# Tuning a minibinder against a DUF3016 protein

The target is a bacterial DUF3016 domain-containing protein. The site of interest combines a short strand with neighboring loops and parts of helices.

Target sequence: MRNSLLVLTMLAAFGIADAQAAAAEVKVTFEQPEKFTDIRPTNESRSRYEQKVLKSVEKIFTDLAAKMPEGYQWQVTVTDIDLAGDVDYFAGPSGQALRIVKDIYSPAVRFSHSLRDNYGEEVLSGEEKLRDMAFLQRLSKTGTRPEFEHEQLMLQDWFNKTVQPAVTQHAAVAPKVSN

Starting minibinder, 71 residues: PEEVVIEINLANPDDPFLRAYRGLLAALRSREGPDLEPENLKIYVQGIDDPELAEAIQAFVERRKRELLAQ

The predicted pose of the binder on its target:
Amino acid sequence: MRNSLLVLTMLAAFGIADAQAAAAEVKVTFEQPEKFTDIRPTNESRSRYEQKVLKSVEKIFTDLAAKMPEGYQWQVTVTDIDLAGDVDYFAGPSGQALRIVKDIYSPAVRFSHSLRDNYGEEVLSGEEKLRDMAFLQRLSKTGTRPEFEHEQLMLQDWFNKTVQPAVTQHAAVAPKVSN
Amino acid sequence: PEEVVIEINLANPDDPFLRAYRGLLAALRSREGPDLEPENLKIYVQGIDDPELAEAIQAFVERRKRELLAQ
């Protein structure tokens, strides 16, 4: 059913190396994104912006999964996103909405997750409530920056401090992989 | 001194320079206060995939910011 579409996509992509990406697999699910604390657009439709936010957060987790051993499986359920900043709907003379980013408007993400090795053994699981109170201290000095960089850096920092050590310790004591 | 960061999203506008300029005016209006210093107000444009265009818009916003704050 939907597997036919995936096979067709892989054939059309012609060796995007989905099958050759030696990385952990991740499945990201968003629970009731219409109730998330702040994924509000400024000059885009709600539907289009929400899709972009969810896809961008999914990509962040996918990029993190690529740093884990091949065959690991990571399931993530995102239950809240609070984007850095706050939207001011009346900031300008034309009524153009603007996202104001101050230290008091720190980014936050809430999710539950389960990480298993290639034998199905648990490596790490839990519920995470992340908020980056120092996010403005990570800013680049460049004049332009990717969308959702604040959220990406928050999740990267959490991954480096929590997931990476757990994976390393698990690999040190896990059974050897047999062919 | 307090740092204020404002992000202007230019994704899919018909006229990104005009939208950036309107965003700048909105940012300056939202930051009216006795202690606003130009160096502490940082404005970043986003949503333009062409790096040369993005840089041009950013430079335009920065120049107009300095002009408006000097008045």
């Amino acid at each position: 059913m939907r597997n036919s579409l995936l096979v067709l996509t892989m054939l059309a992509a012609f060796g995007i190396a989905d099958a050759q990406a030696a990385a952990a697999e991740v499945k990201v699910t968003f629970e009731q994104p219409e109730k998330f604390t702040d994924i509000r657009p400024t000059n885009e439709s709600r539907s289009r912006y929400e899709q972009k936010v969810l896809k961008s957060v999914e990509k962040i987790f996918t990029d993190l999964a690529a740093k884990m051993p091949e065959g690991y499986q990571w399931q993530v359920t995102v239950t809240d996103i609070d984007l850095a900043g706050d939207v001011d709907y009346f900031a300008g003379p034309s009524g153009q909405a603007l996202r104001i980013v101050k230290d008091i408007y720190s980014p936050a993400v809430r999710f539950s997750h389960s990480l298993r090795d290639n034998y199905g053994e648990e490596v790490l699981s839990g519920e995470e409530k992340l908020r980056d109170m120092a996010f403005l201290q990570r800013l680049s000095k460049t004049g332009t920056r990717p969308e959702f960089e604040h959220e990406q850096l928050m999740l990267q920092d959490w991954f480096n401090k929590t997931v990476q050590p757990a994976v390393t310790q698990h690999a040190a004591v896990a059974p050897k992989v047999s062919n | 001194p307090e740092e204020v960061v404002i992000e202007i999203n230019l994704a899919n506008p018909d006229d990104p320079f005009l939208r950036a300029y309107r965003g700048l005016l909105a940012a300056l209006r939202s930051r009216e206060g006795p202690d606003l210093e130009p160096e502490n107000l940082k404005i970043y444009v986003q949503g333009i995939d062409d790096p040369e265009l993005a840089e041009a818009i950013q430079a335009f916003v920065e120049r107009r910011k300095r002009e408006l704050l000097a008045q």

All structures and binding effects here come from computation, not from measurement. Each trial mutates the reference, the best design so far, and is compared with it. Target residues are labelled as such; all others belong to the binder.

## The binder's strands and first helix

Trial 1 makes Asn9→Asp in the first strand and underperforms in silico. Neither the starting design nor this variant can be placed reliably on the target, so contacts offer no explanation.

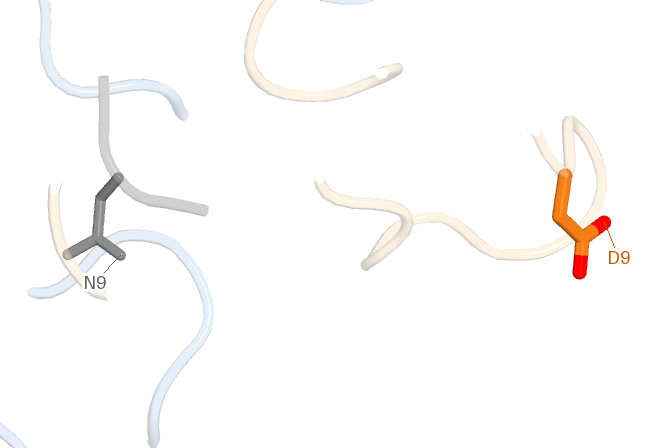
Asn9→Asp, with the old side chain gray and the new one orange; target residues, blue in other close-ups, are too distant to draw. The close-ups each come from a single predicted structure, whose polar contacts are dashed; the text follows the consensus of the predictions, so the two can differ.

Trial 2, Ala26→Glu in the first helix, is predicted to weaken binding. A small side chain becomes long and acidic, but the binder's placement remains too uncertain to say why that matters.

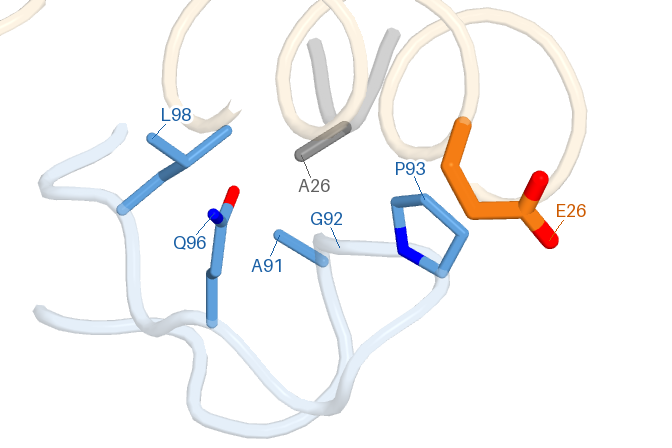
Ala26→Glu with target Ala91, Gln96 and Leu98.

Trial 3 combines Leu10→Met in a loop, Ala27→Leu in the first helix, and Tyr44→Phe and Gln46→Glu in the second strand. It is expected to be a weaker binder, again with no dependable complex to interpret.

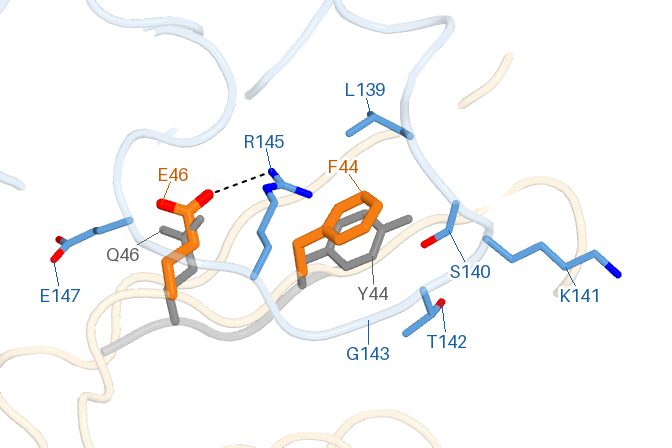
Tyr44→Phe and Gln46→Glu with target Lys141, Arg145 and Glu147.

Trial 4 pairs Val5→Glu in the first strand with Arg29→Ala in the first helix. It far outperforms the starting design in silico and becomes the reference. A defined interface appears: Glu5 lies against target Val101, and their backbones hydrogen-bond. Its carboxylate forms a salt bridge with target Arg145 and a hydrogen bond with target His150, neither possible for valine's side chain. Ala29 only grazes target Gly92 and Pro93. Glu5 plausibly anchors the strand, though removing the bulky arginine may also help.

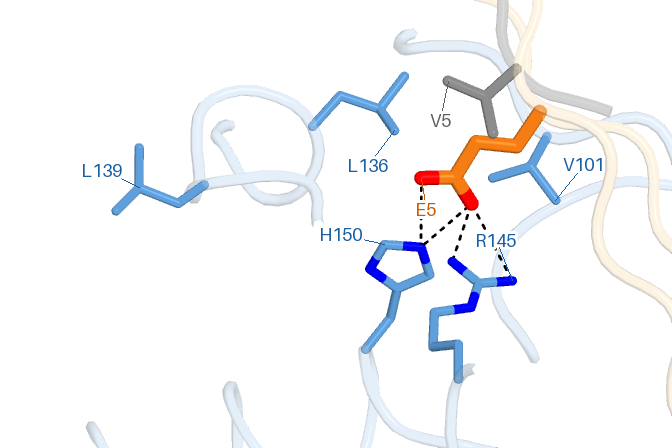
Val5→Glu with target Val101, Arg145 and His150.

## Around the strand pairing

In trial 5, Ile6→Glu is predicted to weaken binding greatly. Ile6, in the first strand, rests against target Leu98 and Ile100. A carboxylate probably suits that hydrophobic patch poorly, and the binder loses its defined placement.

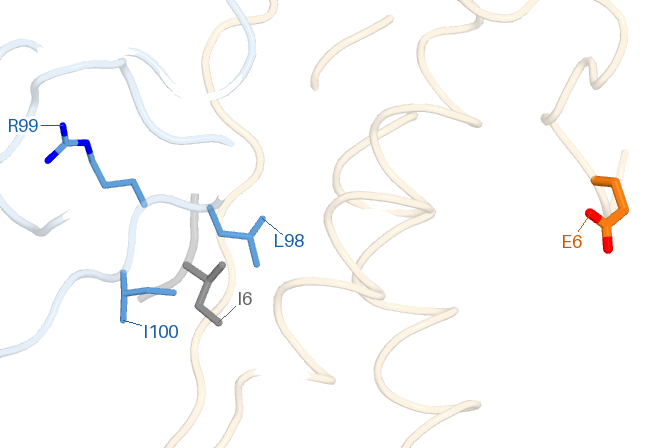
Ile6→Glu overlaid on the reference pose, with target Leu98, Arg99 and Ile100.

Trial 6 makes Glu5→Asp and underperforms by a wide margin in silico, leaving no reliable complex. The charge is unchanged, but aspartate is one methylene shorter, which suggests that reaching target Arg145 and His150 takes glutamate's length.

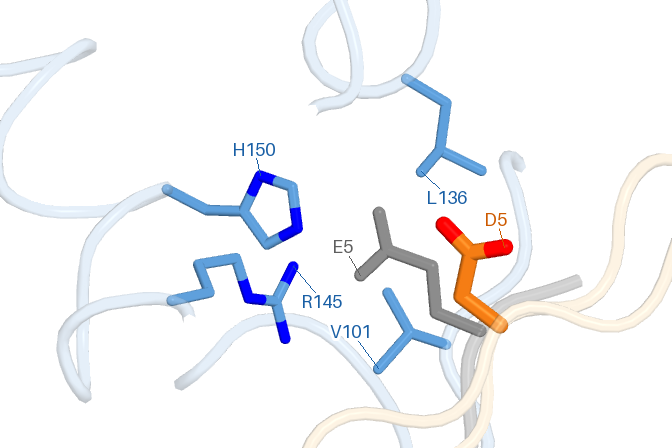
Glu5→Asp overlaid on the reference pose, with target Val101, Arg145 and His150.

Trial 7, Glu3→Leu in the N-terminal loop, is predicted to strengthen binding and is kept. Glutamate only brushes the target, whereas leucine settles against target Leu136, a hydrophobic match that may explain the gain. Elsewhere, Asn9 gains packing and a hydrogen bond with target Asn43, although Arg31 approaches the similarly charged target Lys102.

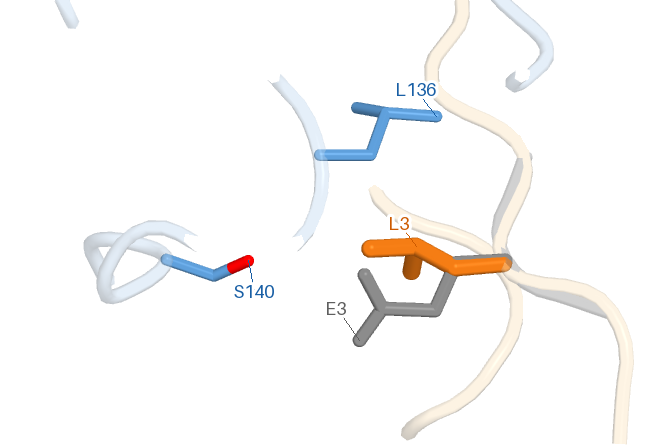
Glu3→Leu with target Leu136 and Ser140.

Trial 8 introduces Glu2→Arg, Glu5→Ala, Ile6→Leu and Ala26→Arg. The variant is expected to be a much weaker binder, and its placement becomes uncertain. Alanine cannot reproduce Glu5's bonds to target Arg145 and His150, and arginine may crowd the spot where Ala26 meets target Ala91. No single cause is isolated.

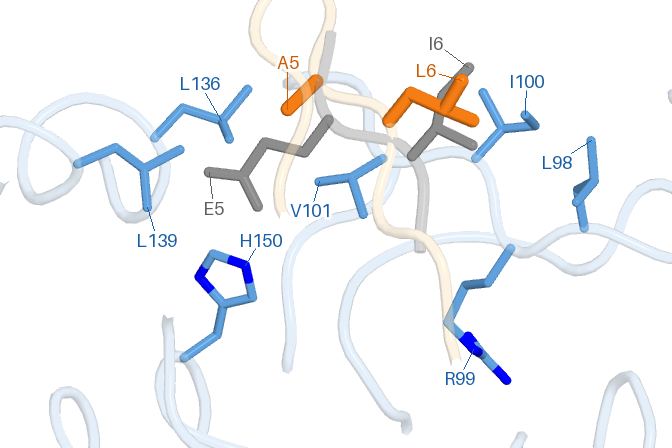
Glu5→Ala and Ile6→Leu with target Leu98, Ile100, Val101 and His150.

## Both strands and the second helix

Trial 9 brings together Glu7→Arg in the first strand, Gln46→Val in the second, and Ala54→Lys in the second helix. It outperforms the reference in silico, and all three are carried forward.

Arg7 keeps the backbone pairing with target Arg99, though their positive charges now sit close. It trades a salt bridge with target Arg145 for a hydrogen bond to the backbone of target Glu147, a residue that Val46 contacts as glutamine did. Lys54 reaches farther than alanine, lying along target Thr144 and hydrogen-bonding to the backbone of target Arg145. Meanwhile, Glu32 forms a salt bridge with target Lys102, Arg31 no longer sits near that charge, and Glu5 loses its packing with target Leu136. The benefit may be shared among these changes.

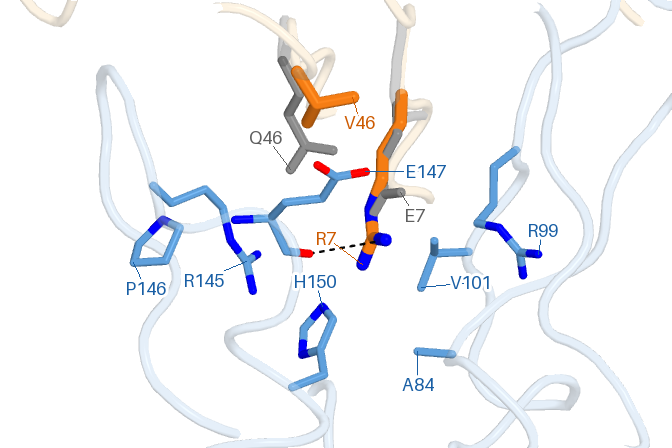
Glu7→Arg and Gln46→Val with target Arg99, Arg145 and Glu147.

Trial 10 applies Ile6→Val, Val46→Thr and Lys54→Met, which together are predicted to weaken binding sharply. Positions 6 and 46 keep their partners, but methionine cannot donate lysine's hydrogen bond and loses lasting contact with the target. Glu32's salt bridge also disappears. These losses may outweigh Glu5's added packing against target His150.

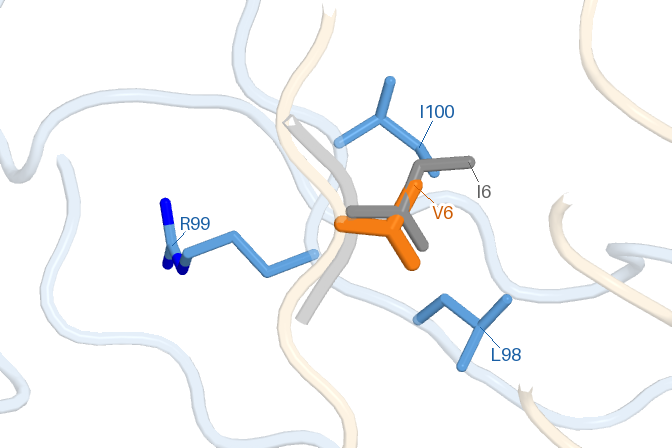
Ile6→Val with target Leu98, Arg99 and Ile100.

## The loops flanking the first strand

Trial 11, the loop mutation Asn12→Gly, underperforms heavily in silico. Asn12 merely skims target Arg48, so losing that contact explains little. Glycine might loosen the loop, and the distant salt bridge from Glu32 to target Lys102 is lost as well.

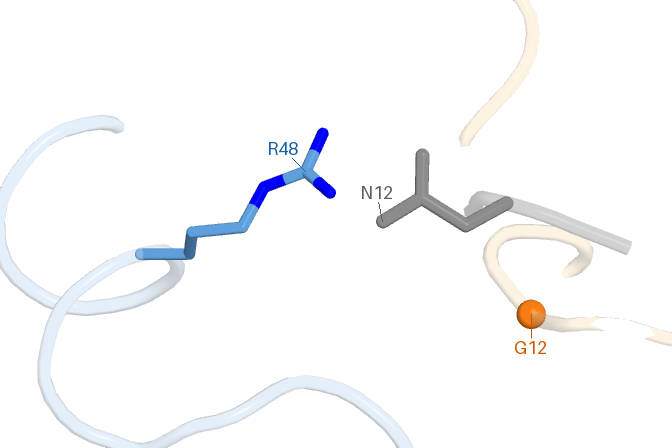
Asn12→Gly with target Arg48.

In trial 12, Glu2→Asp leaves predicted binding essentially unchanged, and the reference stands. The shorter side chain gives up a salt bridge with target Lys102, suggesting that this pairing contributes little here.

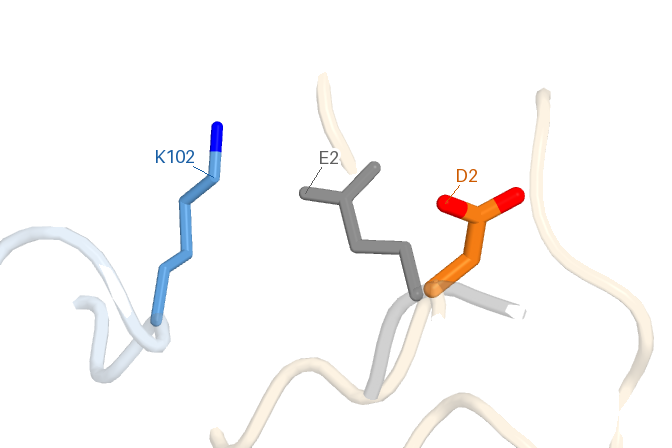
Glu2→Asp with target Lys102.

Trial 13 combines Asn12→Arg, Ala27→Pro and Gly47→Val. A far weaker binder is expected, with no trustworthy placement. The original residues touch the target only lightly, so the cause may lie in the fold: proline can disrupt the first helix, and valine may not fit the loop shape that Gly47 allows.

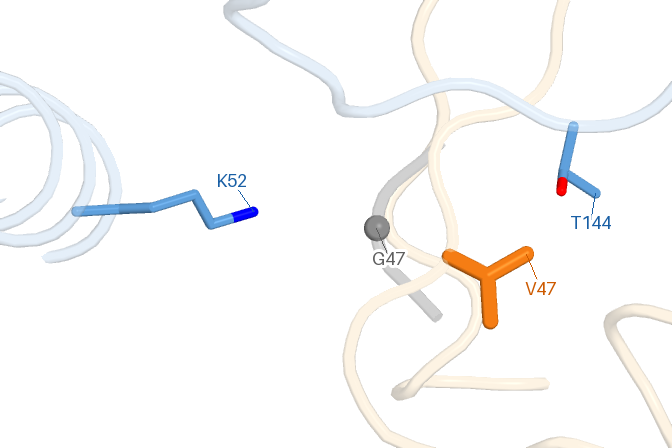
Gly47→Val overlaid on the reference pose, with target Lys52 and Thr144.

## Along the first strand and first helix

Trial 14 makes Val4→Pro, Ile6→Leu, Ala27→Val and Glu32→Trp. It greatly underperforms in silico, and the complex is no longer well defined. In the reference, Val4 and Glu32 both lean on target Lys102. Proline may distort the first strand, while tryptophan cannot keep the salt bridge, but their effects are not separated from those of the other mutations.

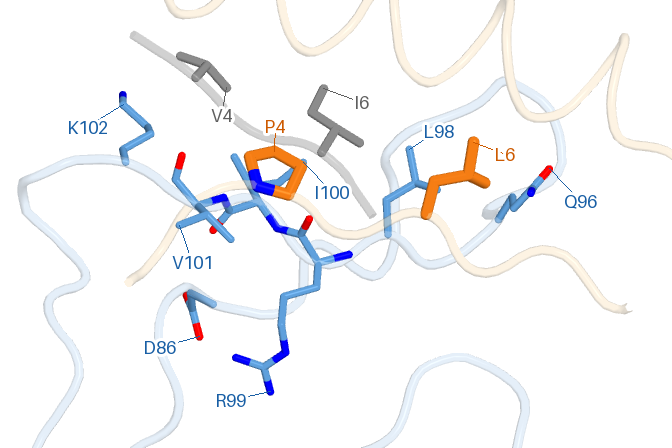
Ile6→Leu and Val4→Pro overlaid on the reference pose, with target Leu98, Ile100 and Lys102.

Trial 15 repeats Asn9→Asp on the current reference, where it is predicted to weaken binding severely. Asn9 hydrogen-bonds to target Asn43 and Glu44. Aspartate lacks the amide donor and would put a negative charge beside that glutamate, which could contribute to the loss of a reliable placement in this background.

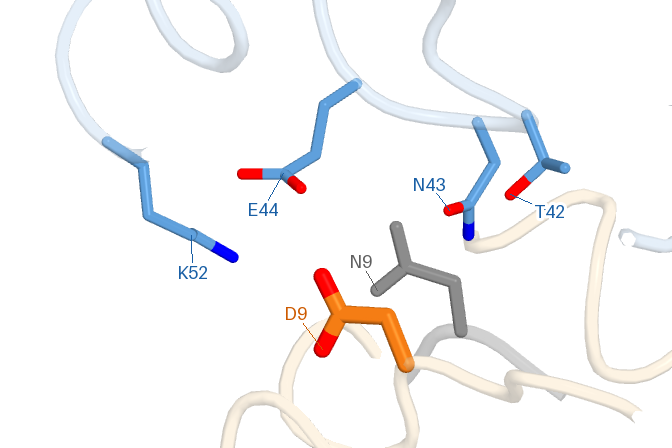
Asn9→Asp overlaid on the reference pose, with target Asn43, Glu44 and Lys52.

Trial 16 joins the reversal Arg7→Glu with Ser30→Val and Pro34→Glu in the first helix and Lys42→Arg in the second strand. The result is expected to be a stronger binder and becomes the reference.

Whereas serine only grazes target Ala91, Val30 makes a hydrophobic contact with target Ile100. Glu34 takes over the salt bridge to target Lys102 from Glu2 and Glu32. Glu7 keeps its backbone pairing and removes the positive charge beside target Arg99, but sits near the acidic target Glu147. Arg42 just brushes target Ser140. In addition, Ala26 now meets target Leu98, and Glu62 hydrogen-bonds to the backbone of target Gly143. Better helix packing is a plausible reason for the gain, although no mutation is tested alone.

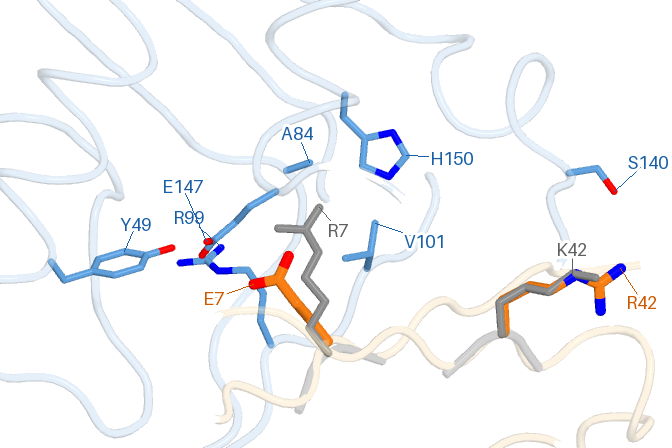
Arg7→Glu and Lys42→Arg with target Arg99, Ser140 and Glu147.

Trial 17 returns to Asn9→Asp, which performs about level with the reference in silico and is not adopted. Asp9 retains its packing and backbone hydrogen bond with target Asn43. It touches target Glu44 without the former hydrogen bond, close to the negative charges of both that residue and target Glu147. Glu55 gains contact with target Thr144. Perhaps the remodelled interface offers enough support elsewhere to absorb a mutation that earlier backgrounds tolerate poorly.

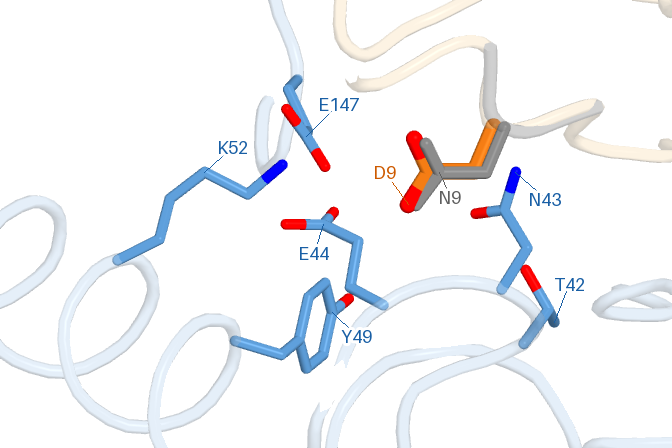
Asn9→Asp with target Asn43, Glu44 and Glu147.

## The whole interface

The best design comes from trial 16. It far outperforms the start in silico and has a confidently predicted interface. It carries Glu3→Leu, Val5→Glu, Arg29→Ala, Ser30→Val, Pro34→Glu, Lys42→Arg, Gln46→Val and Ala54→Lys.

Final sequence: PELVEIEINLANPDDPFLRAYRGLLAALAVREGEDLEPENLRIYVVGIDDPELKEAIQAFVERRKRELLAQ

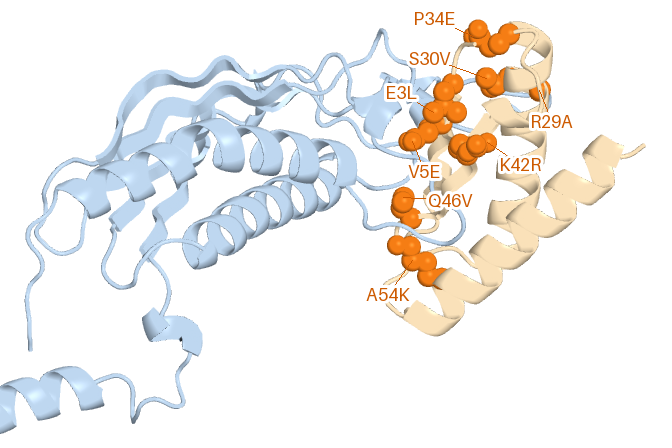
The final complex, with the target pale blue, the binder pale orange, and side chains that differ from the start as orange spheres.

The predictions favor a first strand that pairs with target Val101 and Arg99 through the backbones of positions 5 and 7. Single mutations support glutamate at 5 to reach target Arg145 and His150, isoleucine at 6 against target Leu98 and Ile100, leucine at 3 against target Leu136, and asparagine at 12. Asparagine is the safer choice at 9, while position 7 accommodates either glutamate or arginine.

Grouped mutations point, less directly, to small or hydrophobic helix residues at 26, 29 and 30, an acidic partner for target Lys102, and lysine at 54 to reach the backbone of target Arg145. The predictions argue against shortening Glu5, placing an acid at 6 or putting glycine at 12, and more tentatively against proline within the first strand or midway along the first helix.